# Shaping a minibinder against holo-[acyl-carrier-protein] synthase

The target was holo-[acyl-carrier-protein] synthase from *Frankia casuarinae*.

Target sequence: MAVVGVGVDVVDVDRFAATLARTPGIAMRLFTATERGLARPERLAARFAAKEAVAKVLGAPPGLEWHDTEVVLGTGGRPSLRIIGTVAAAAARLGIASWHLSLTHDGGVAVAMVVAET

Starting binder: DAERRRERRYVLRRSLGYVRNAKLNSVEKFDLLIFMFGKGPALRKIYREFLRKSNGEFSRLKARYDASTDPAERSRLAEQALAIIDAFLTEELQ

All structures and binding effects described here were predicted, not measured.

## The helix faces and adjoining loops

The first design combined Tyr18→Val, Leu32→Ile and Phe35→Val. In the starting binder, our initial baseline, Tyr18 on helix 1 touched target Ala55, Leu64 and Trp66. On helix 2, Leu32 met target Leu30 and Phe48, while Phe35 lay among Val11, Arg15, Phe16 and Phe48. The variant was predicted to perform far worse than the baseline. The binder shifted, and Val35 lost Val11 and Arg15, suggesting that valine filled this hydrophobic patch poorly.

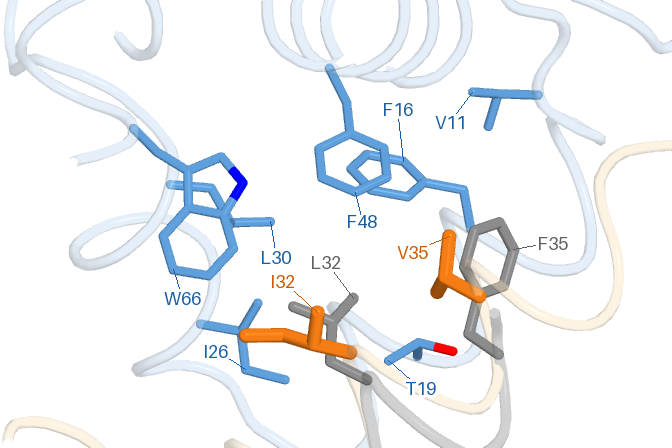
Phe35→Val and Leu32→Ile near target Phe16, Leu30 and Phe48, with old side chains gray, new ones orange and target residues blue. Here and below, any dashes link polar atoms that lie close in one sampled model; the discussion ignores those that don't recur across predictions.

Next came Tyr18→Asn, Glu28→Ser and Arg74→Tyr. Glu28 on helix 2 had formed a salt bridge with target Arg29, and Arg74 on helix 5 had sat near target Arg22. With these swaps, the binder was expected to track the baseline closely. Ser28 touched only target Ile26, but binder Tyr10 gained target Ala55 and Lys56, perhaps compensating.

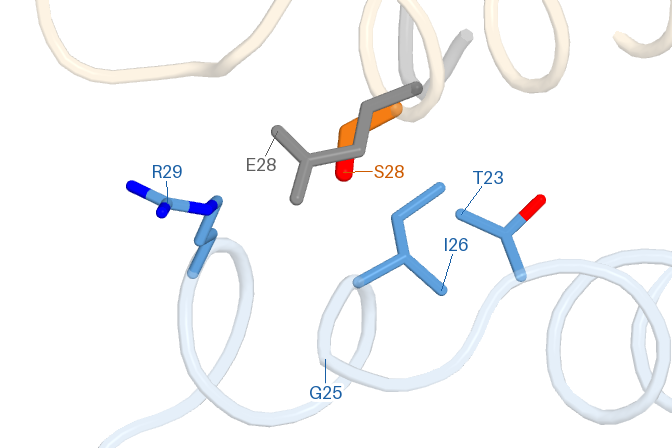
Glu28→Ser beside target Ile26 and Arg29.

Arg14→Phe, replacing a helix 1 residue that leaned on target Lys56, accompanied Tyr18→Val and Arg74→Lys. Relative to the baseline, the modelled interaction was neither stronger nor weaker. Phe14 met target Glu52 and Val18 kept only Trp66, while new contacts from binder Tyr10 and Arg13 may have offset the losses.

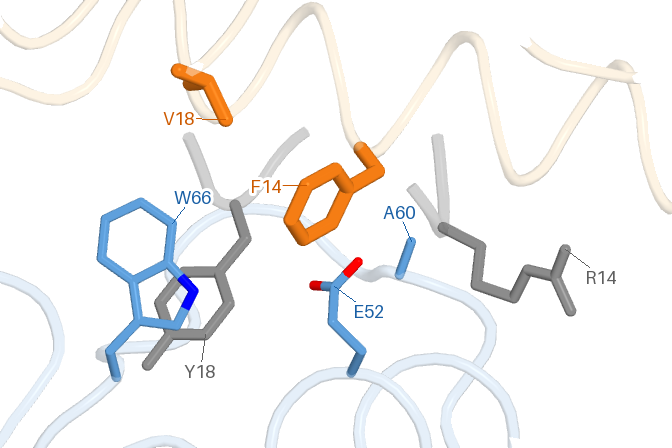
Tyr18→Val and Arg14→Phe near target Glu52 and Trp66, with the old binder laid onto the new pose.

Val19→Asn, Asn25→Asp and Glu28→Trp changed a helix 1 contact with target Trp66, a loop residue grazing Arg29, and the bridge to Arg29. This binder was predicted to stick as well as the baseline. In a shifted pose, Trp28 covered the same target residues as glutamate, so packing may have substituted for charge pairing.

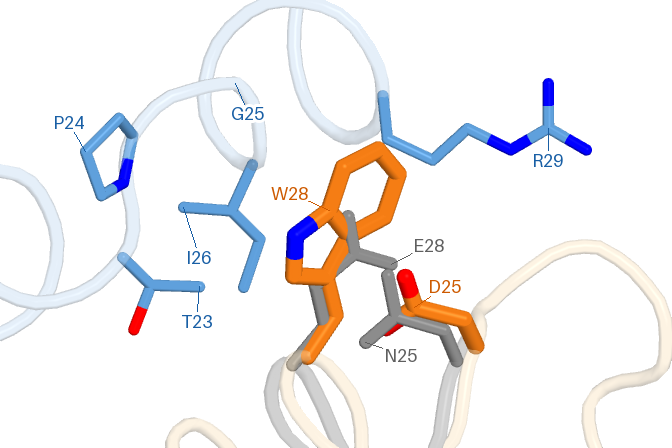
Glu28→Trp and Asn25→Asp near target Thr23, Ile26 and Arg29.

Tyr18→Val was then paired with Lys39→Tyr, in the loop after helix 2. Lys39 had bridged to target Asp9 and hydrogen-bonded to the Val10 backbone. The model left the interface about as strong as before. Tyr39 only brushed that strand, but the binder shifted and its Tyr10 engaged target Lys56, a possible counterweight.

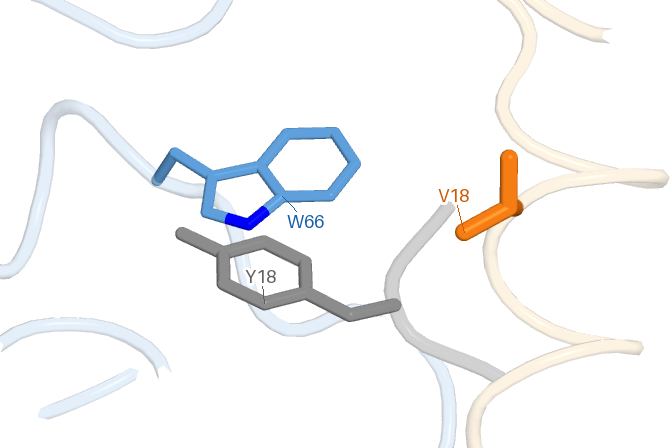
Tyr18→Val beside target Trp66, with the old binder laid onto the new pose.

Another design combined Tyr18→Val, Phe35→Asp and Lys39→Leu, altering contacts with target Trp66, the Phe16 patch and Asp9. Its predicted performance fell far below the baseline. The pose moved, with Asp35 pairing with target Arg22 and Leu39 reaching Phe16 and Phe48. A carboxylate probably could not replace a ring in that greasy site.

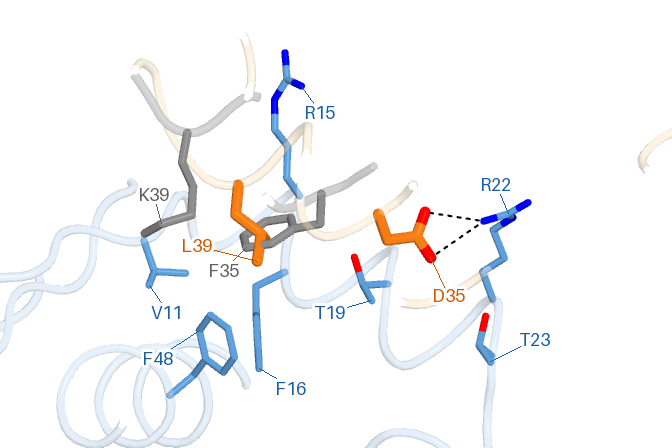
Phe35→Asp and Lys39→Leu near target Phe16, Arg22 and Phe48.

## Around target Arg15 and Arg22

Tyr65→His on helix 4 and Arg74→Lys changed two residues lying near target Arg22. With both included, computed binding stayed close to the baseline. Neither new residue held a contact, and although binder Asp31 gained a bridge to Arg22, removing the nearby arginine brought no evident benefit.

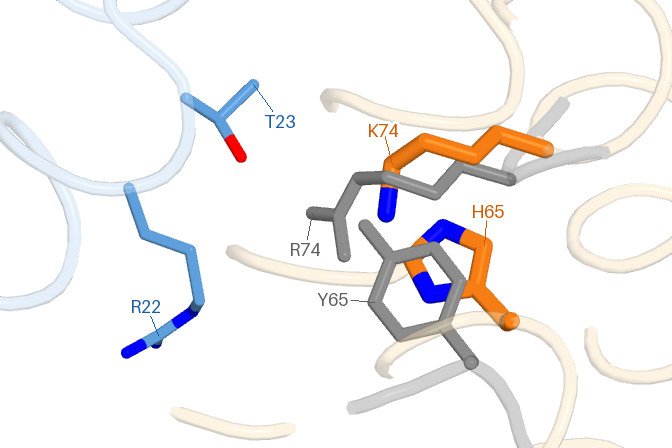
Arg74→Lys and Tyr65→His near target Arg22 and Thr23.

Ile34→Gln, at a helix 2 position skimming target Arg15, came with Lys39→Trp, which replaced the partner of target Asp9. The pair made the predicted interaction neither stronger nor weaker. Trp39 kept the backbone hydrogen bond and lay along target Val10, Val11 and Asp12, plausibly repaying the lost bridge.

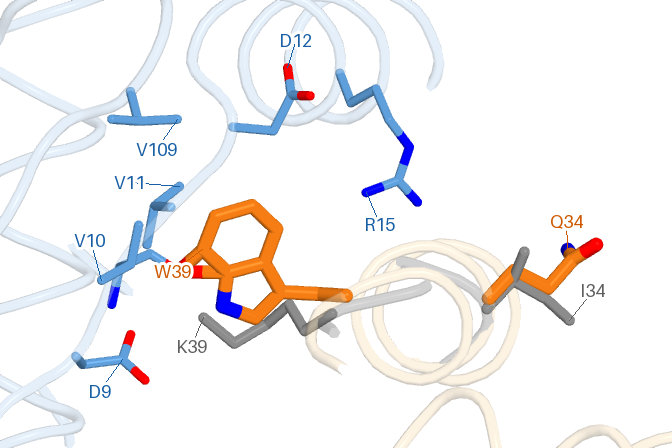
Lys39→Trp and Ile34→Gln near target Asp9 through Asp12 and Arg15.

Asn21→Ala, in a loop grazing target Pro62, joined Glu28→Thr and Phe35→Ile, which replaced partners of target Arg29 and Phe16. This binder was predicted to stick far worse than the baseline. No reliable pose emerged, so contacts could not explain the result, though a β-branched residue at 35 was again a suspect.

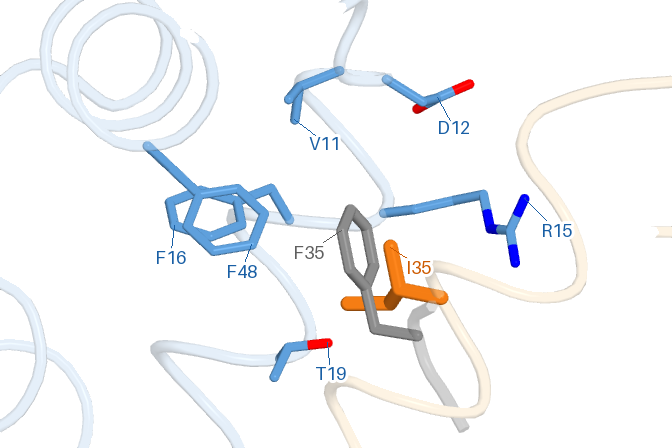
Phe35→Ile with target Arg15, Phe16 and Phe48.

## Helix 1 and the surface around target Trp66

Tyr18→His, Lys23→His and Glu28→Asp altered the ring beside target Trp66 and the salt bridges to Glu65 and Arg29. The model said the interface weakened. His18 hydrogen-bonded to target Glu52 and the Leu64 backbone, but both bridges disappeared. Losing the Arg29 bridge had been tolerated earlier, so the cost may have come from binder position 23 or the combination.

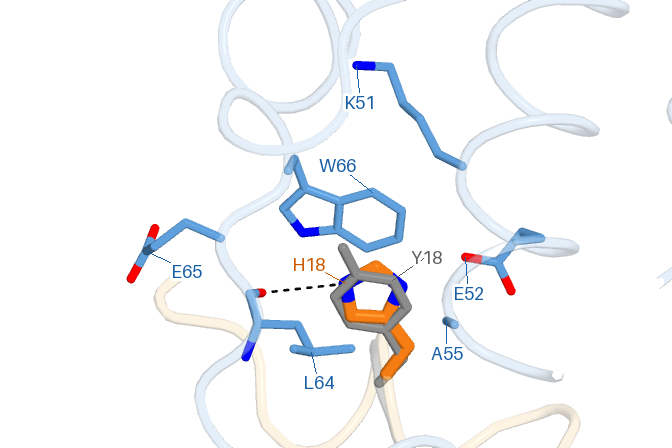
Tyr18→His among target Glu52, Ala55, Leu64 and Trp66.

Tyr18→Val returned alongside Phe58→Leu, at a helix 4 position with no lasting target contact. The variant was predicted to outperform the baseline, and replaced it. Val18 retained target Trp66, Leu58 stayed off the interface, and binder Tyr10 settled against target Ala55, Lys56 and Gly59. Similar rearrangements had brought no gain before, so Leu58 may have helped through the binder's own packing.

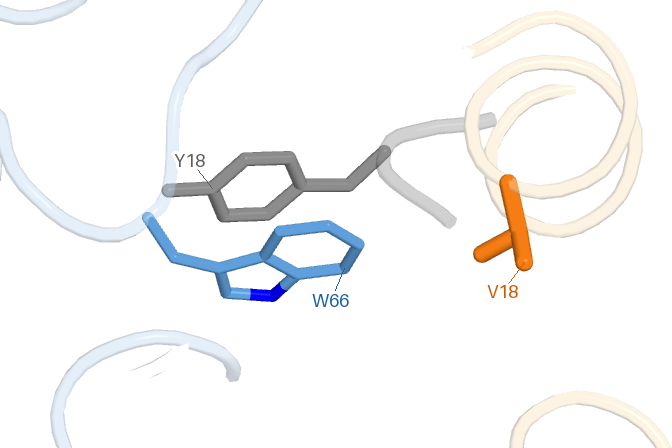
Tyr18→Val next to target Trp66, with the old binder superimposed on the new pose.

On that background came Tyr10→Phe, Arg13→Lys and Leu24→Phe. Tyr10 and Arg13 on helix 1 had contacted the target's Gly59–Ala60 loop, and loop residue Leu24 had touched target Arg29 and Trp66. With these swaps, the binder was expected to outbind the baseline, and all were carried forward. Phe10 rested on target Ala55, Lys56 and Ala60, Lys13 bonded to the Gly59 backbone, and Phe24 additionally reached Leu30. Binder Arg14 also gained packing against target Glu52 and Trp66. Fuller coverage of this surface was a plausible cause, though no swap was isolated.

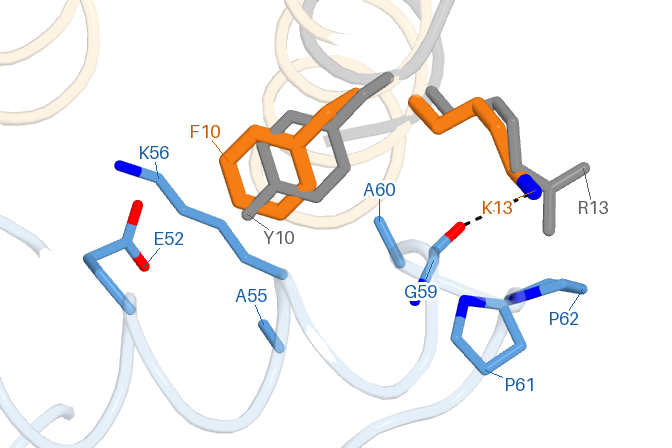
Tyr10→Phe and Arg13→Lys against target Ala55, Lys56, Gly59 and Ala60.

## Helix 2 and its surroundings

Lys13→Pro, Ile34→Glu and Phe35→Met changed the bond to target Gly59, a glancing contact with Arg15 and the ring on the Phe16 patch. Relative to the baseline, predicted binding was about unchanged. Pro13 lost the bond, but Met35 preserved target Arg15, Phe16, Thr19 and Phe48, suggesting that a long, flexible hydrophobe could stand in for phenylalanine.

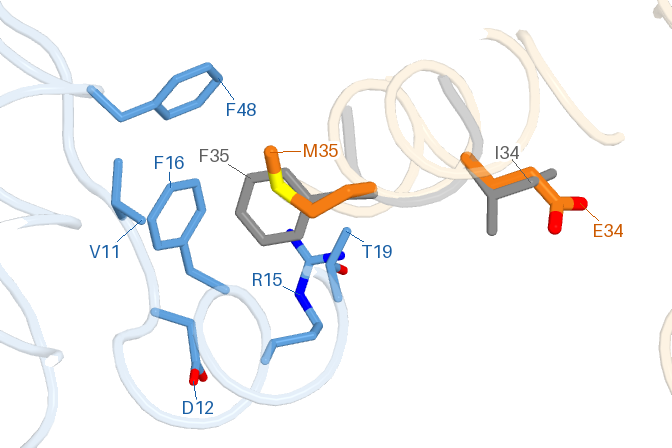
Phe35→Met and Ile34→Glu near target Arg15, Phe16 and Phe48.

Arg4→Lys on helix 1 and Asn25→Thr replaced residues without stable target contacts. This binder stuck as well as the baseline in the prediction. Thr25 merely grazed target Arg29, consistent with a peripheral role.

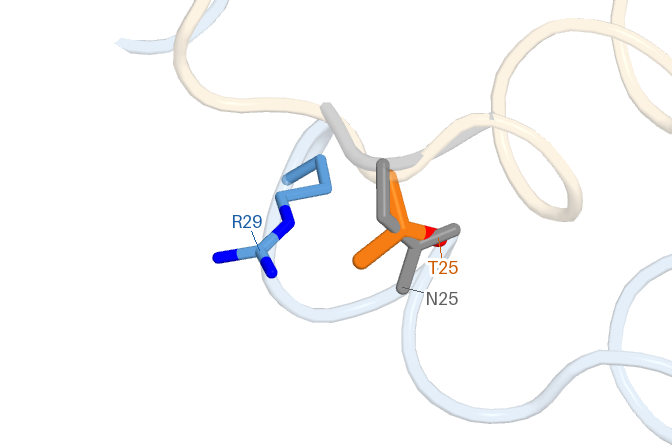
Asn25→Thr beside target Arg29.

Arg14→Leu, Leu32→Phe and Met36→Arg followed. Arg14 had by now bridged to target Glu52 and touched Ala55, Ala60 and Trp66. Leu32 had met target Leu30 and Phe48, and Met36 had brushed Phe48 and Glu52. The model indicated a weaker interface. Phe32 added target Ile26 and Trp66, and Arg36 took over the Glu52 bridge, but Leu14 kept only Ala60. Arg14, replaceable in its earlier arrangement, had perhaps become important in this one.

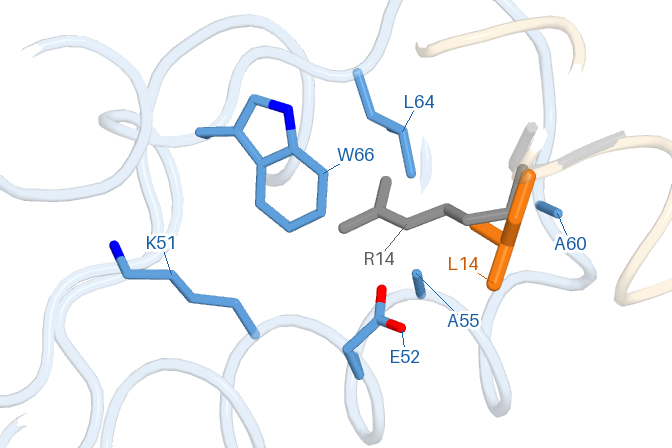
Arg14→Leu near target Glu52, Ala60 and Trp66.

Ser26→Pro on helix 2 and Arg52→Lys on helix 3 involved no persistent target contacts. The variant's predicted performance was on par with the baseline. Both positions stayed off the target, and proline was probably tolerated because it sat at the start of its helix.

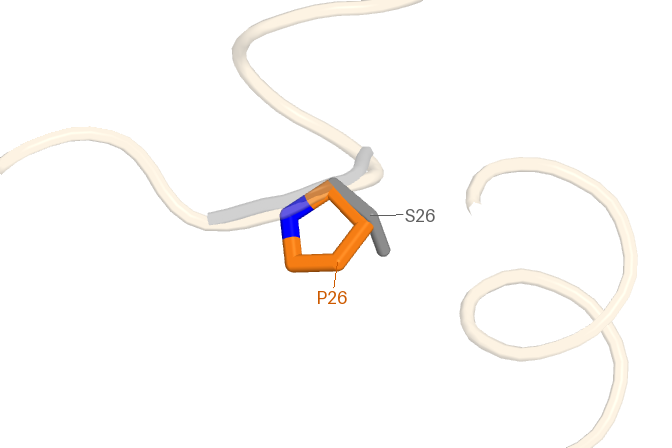
Ser26→Pro, with no target residue close enough to draw.

Asn25→Thr reappeared with Ala42→Met and Phe50→Leu on helix 3, none of the old residues having held the target. With these included, the binder was expected to outbind the baseline, and became the new one. Thr25 skimmed target Arg29, Met42 and Leu50 made no steady contact, and binder Lys39 gained target Phe48. Since Thr25 had appeared in a neutral design, an indirect effect from helix 3 seemed likelier, though the contacts explained little.

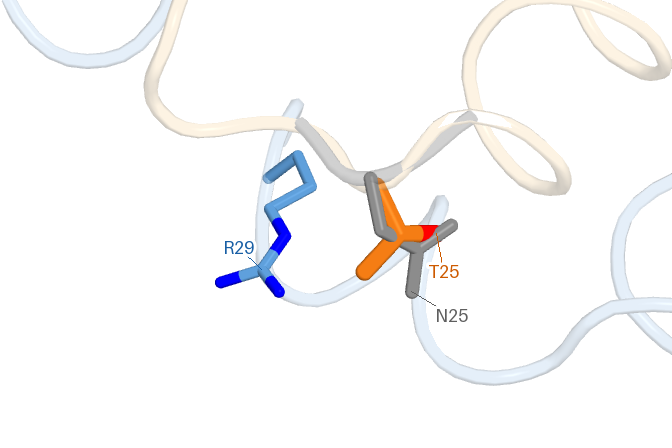
Asn25→Thr near target Arg29.

Arg14→Leu, Lys23→Val and Phe35→Tyr replaced the partners of target Glu52, Glu65 and the Phe16 patch. This binder was predicted to stick far worse than the baseline. Both salt bridges vanished, Tyr35 lost target Thr19 and Phe48, and binder Phe10 lost its packing. The added hydroxyl may have suited the patch poorly, but the blame could not be apportioned.

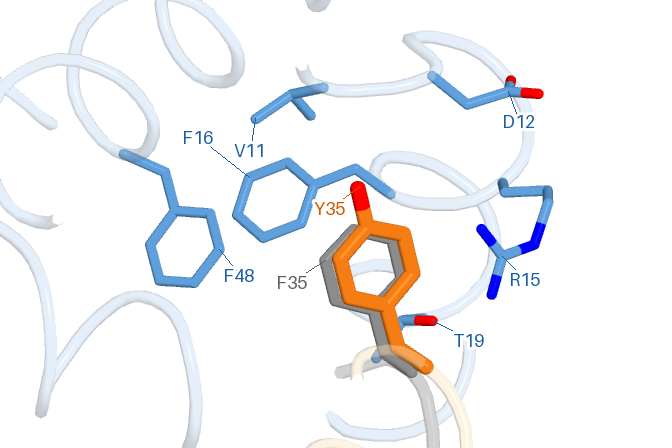
Phe35→Tyr near target Arg15, Phe16, Thr19 and Phe48.

## The whole interface

The best design carried Tyr10→Phe, Arg13→Lys, Tyr18→Val, Leu24→Phe, Asn25→Thr, Ala42→Met, Phe50→Leu and Phe58→Leu. It was predicted to bind far better than the start, with a confidently modelled interface.

Final binder: DAERRRERRFVLKRSLGVVRNAKFTSVEKFDLLIFMFGKGPMLRKIYRELLRKSNGELSRLKARYDASTDPAERSRLAEQALAIIDAFLTEELQ

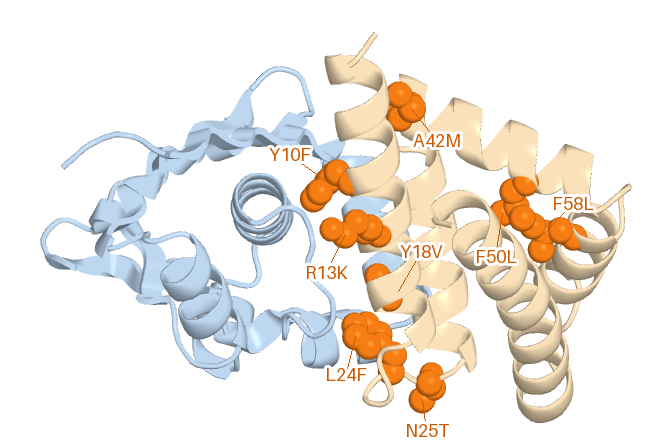
The final complex, with the target pale blue, the binder pale orange and side chains that differ from the start as orange spheres.

The predictions favored a hydrophobic center, with phenylalanine or methionine at binder position 35 against target Phe16 and Phe48, and binder Leu32 and Phe24 around target Leu30. On helix 1 they favored Phe10 and Lys13 by target Ala60, and Arg14 paired with target Glu52. At the rim, binder Lys23, Glu28 and Lys39 complemented target Glu65, Arg29 and Asp9, although designs with tryptophan at 28 or 39 held level.

With the caveat that swaps always came in groups, the predictions argued against β-branched, charged or hydroxyl-bearing residues at 35, and against giving up the salt bridges from binder Arg14 and Lys23.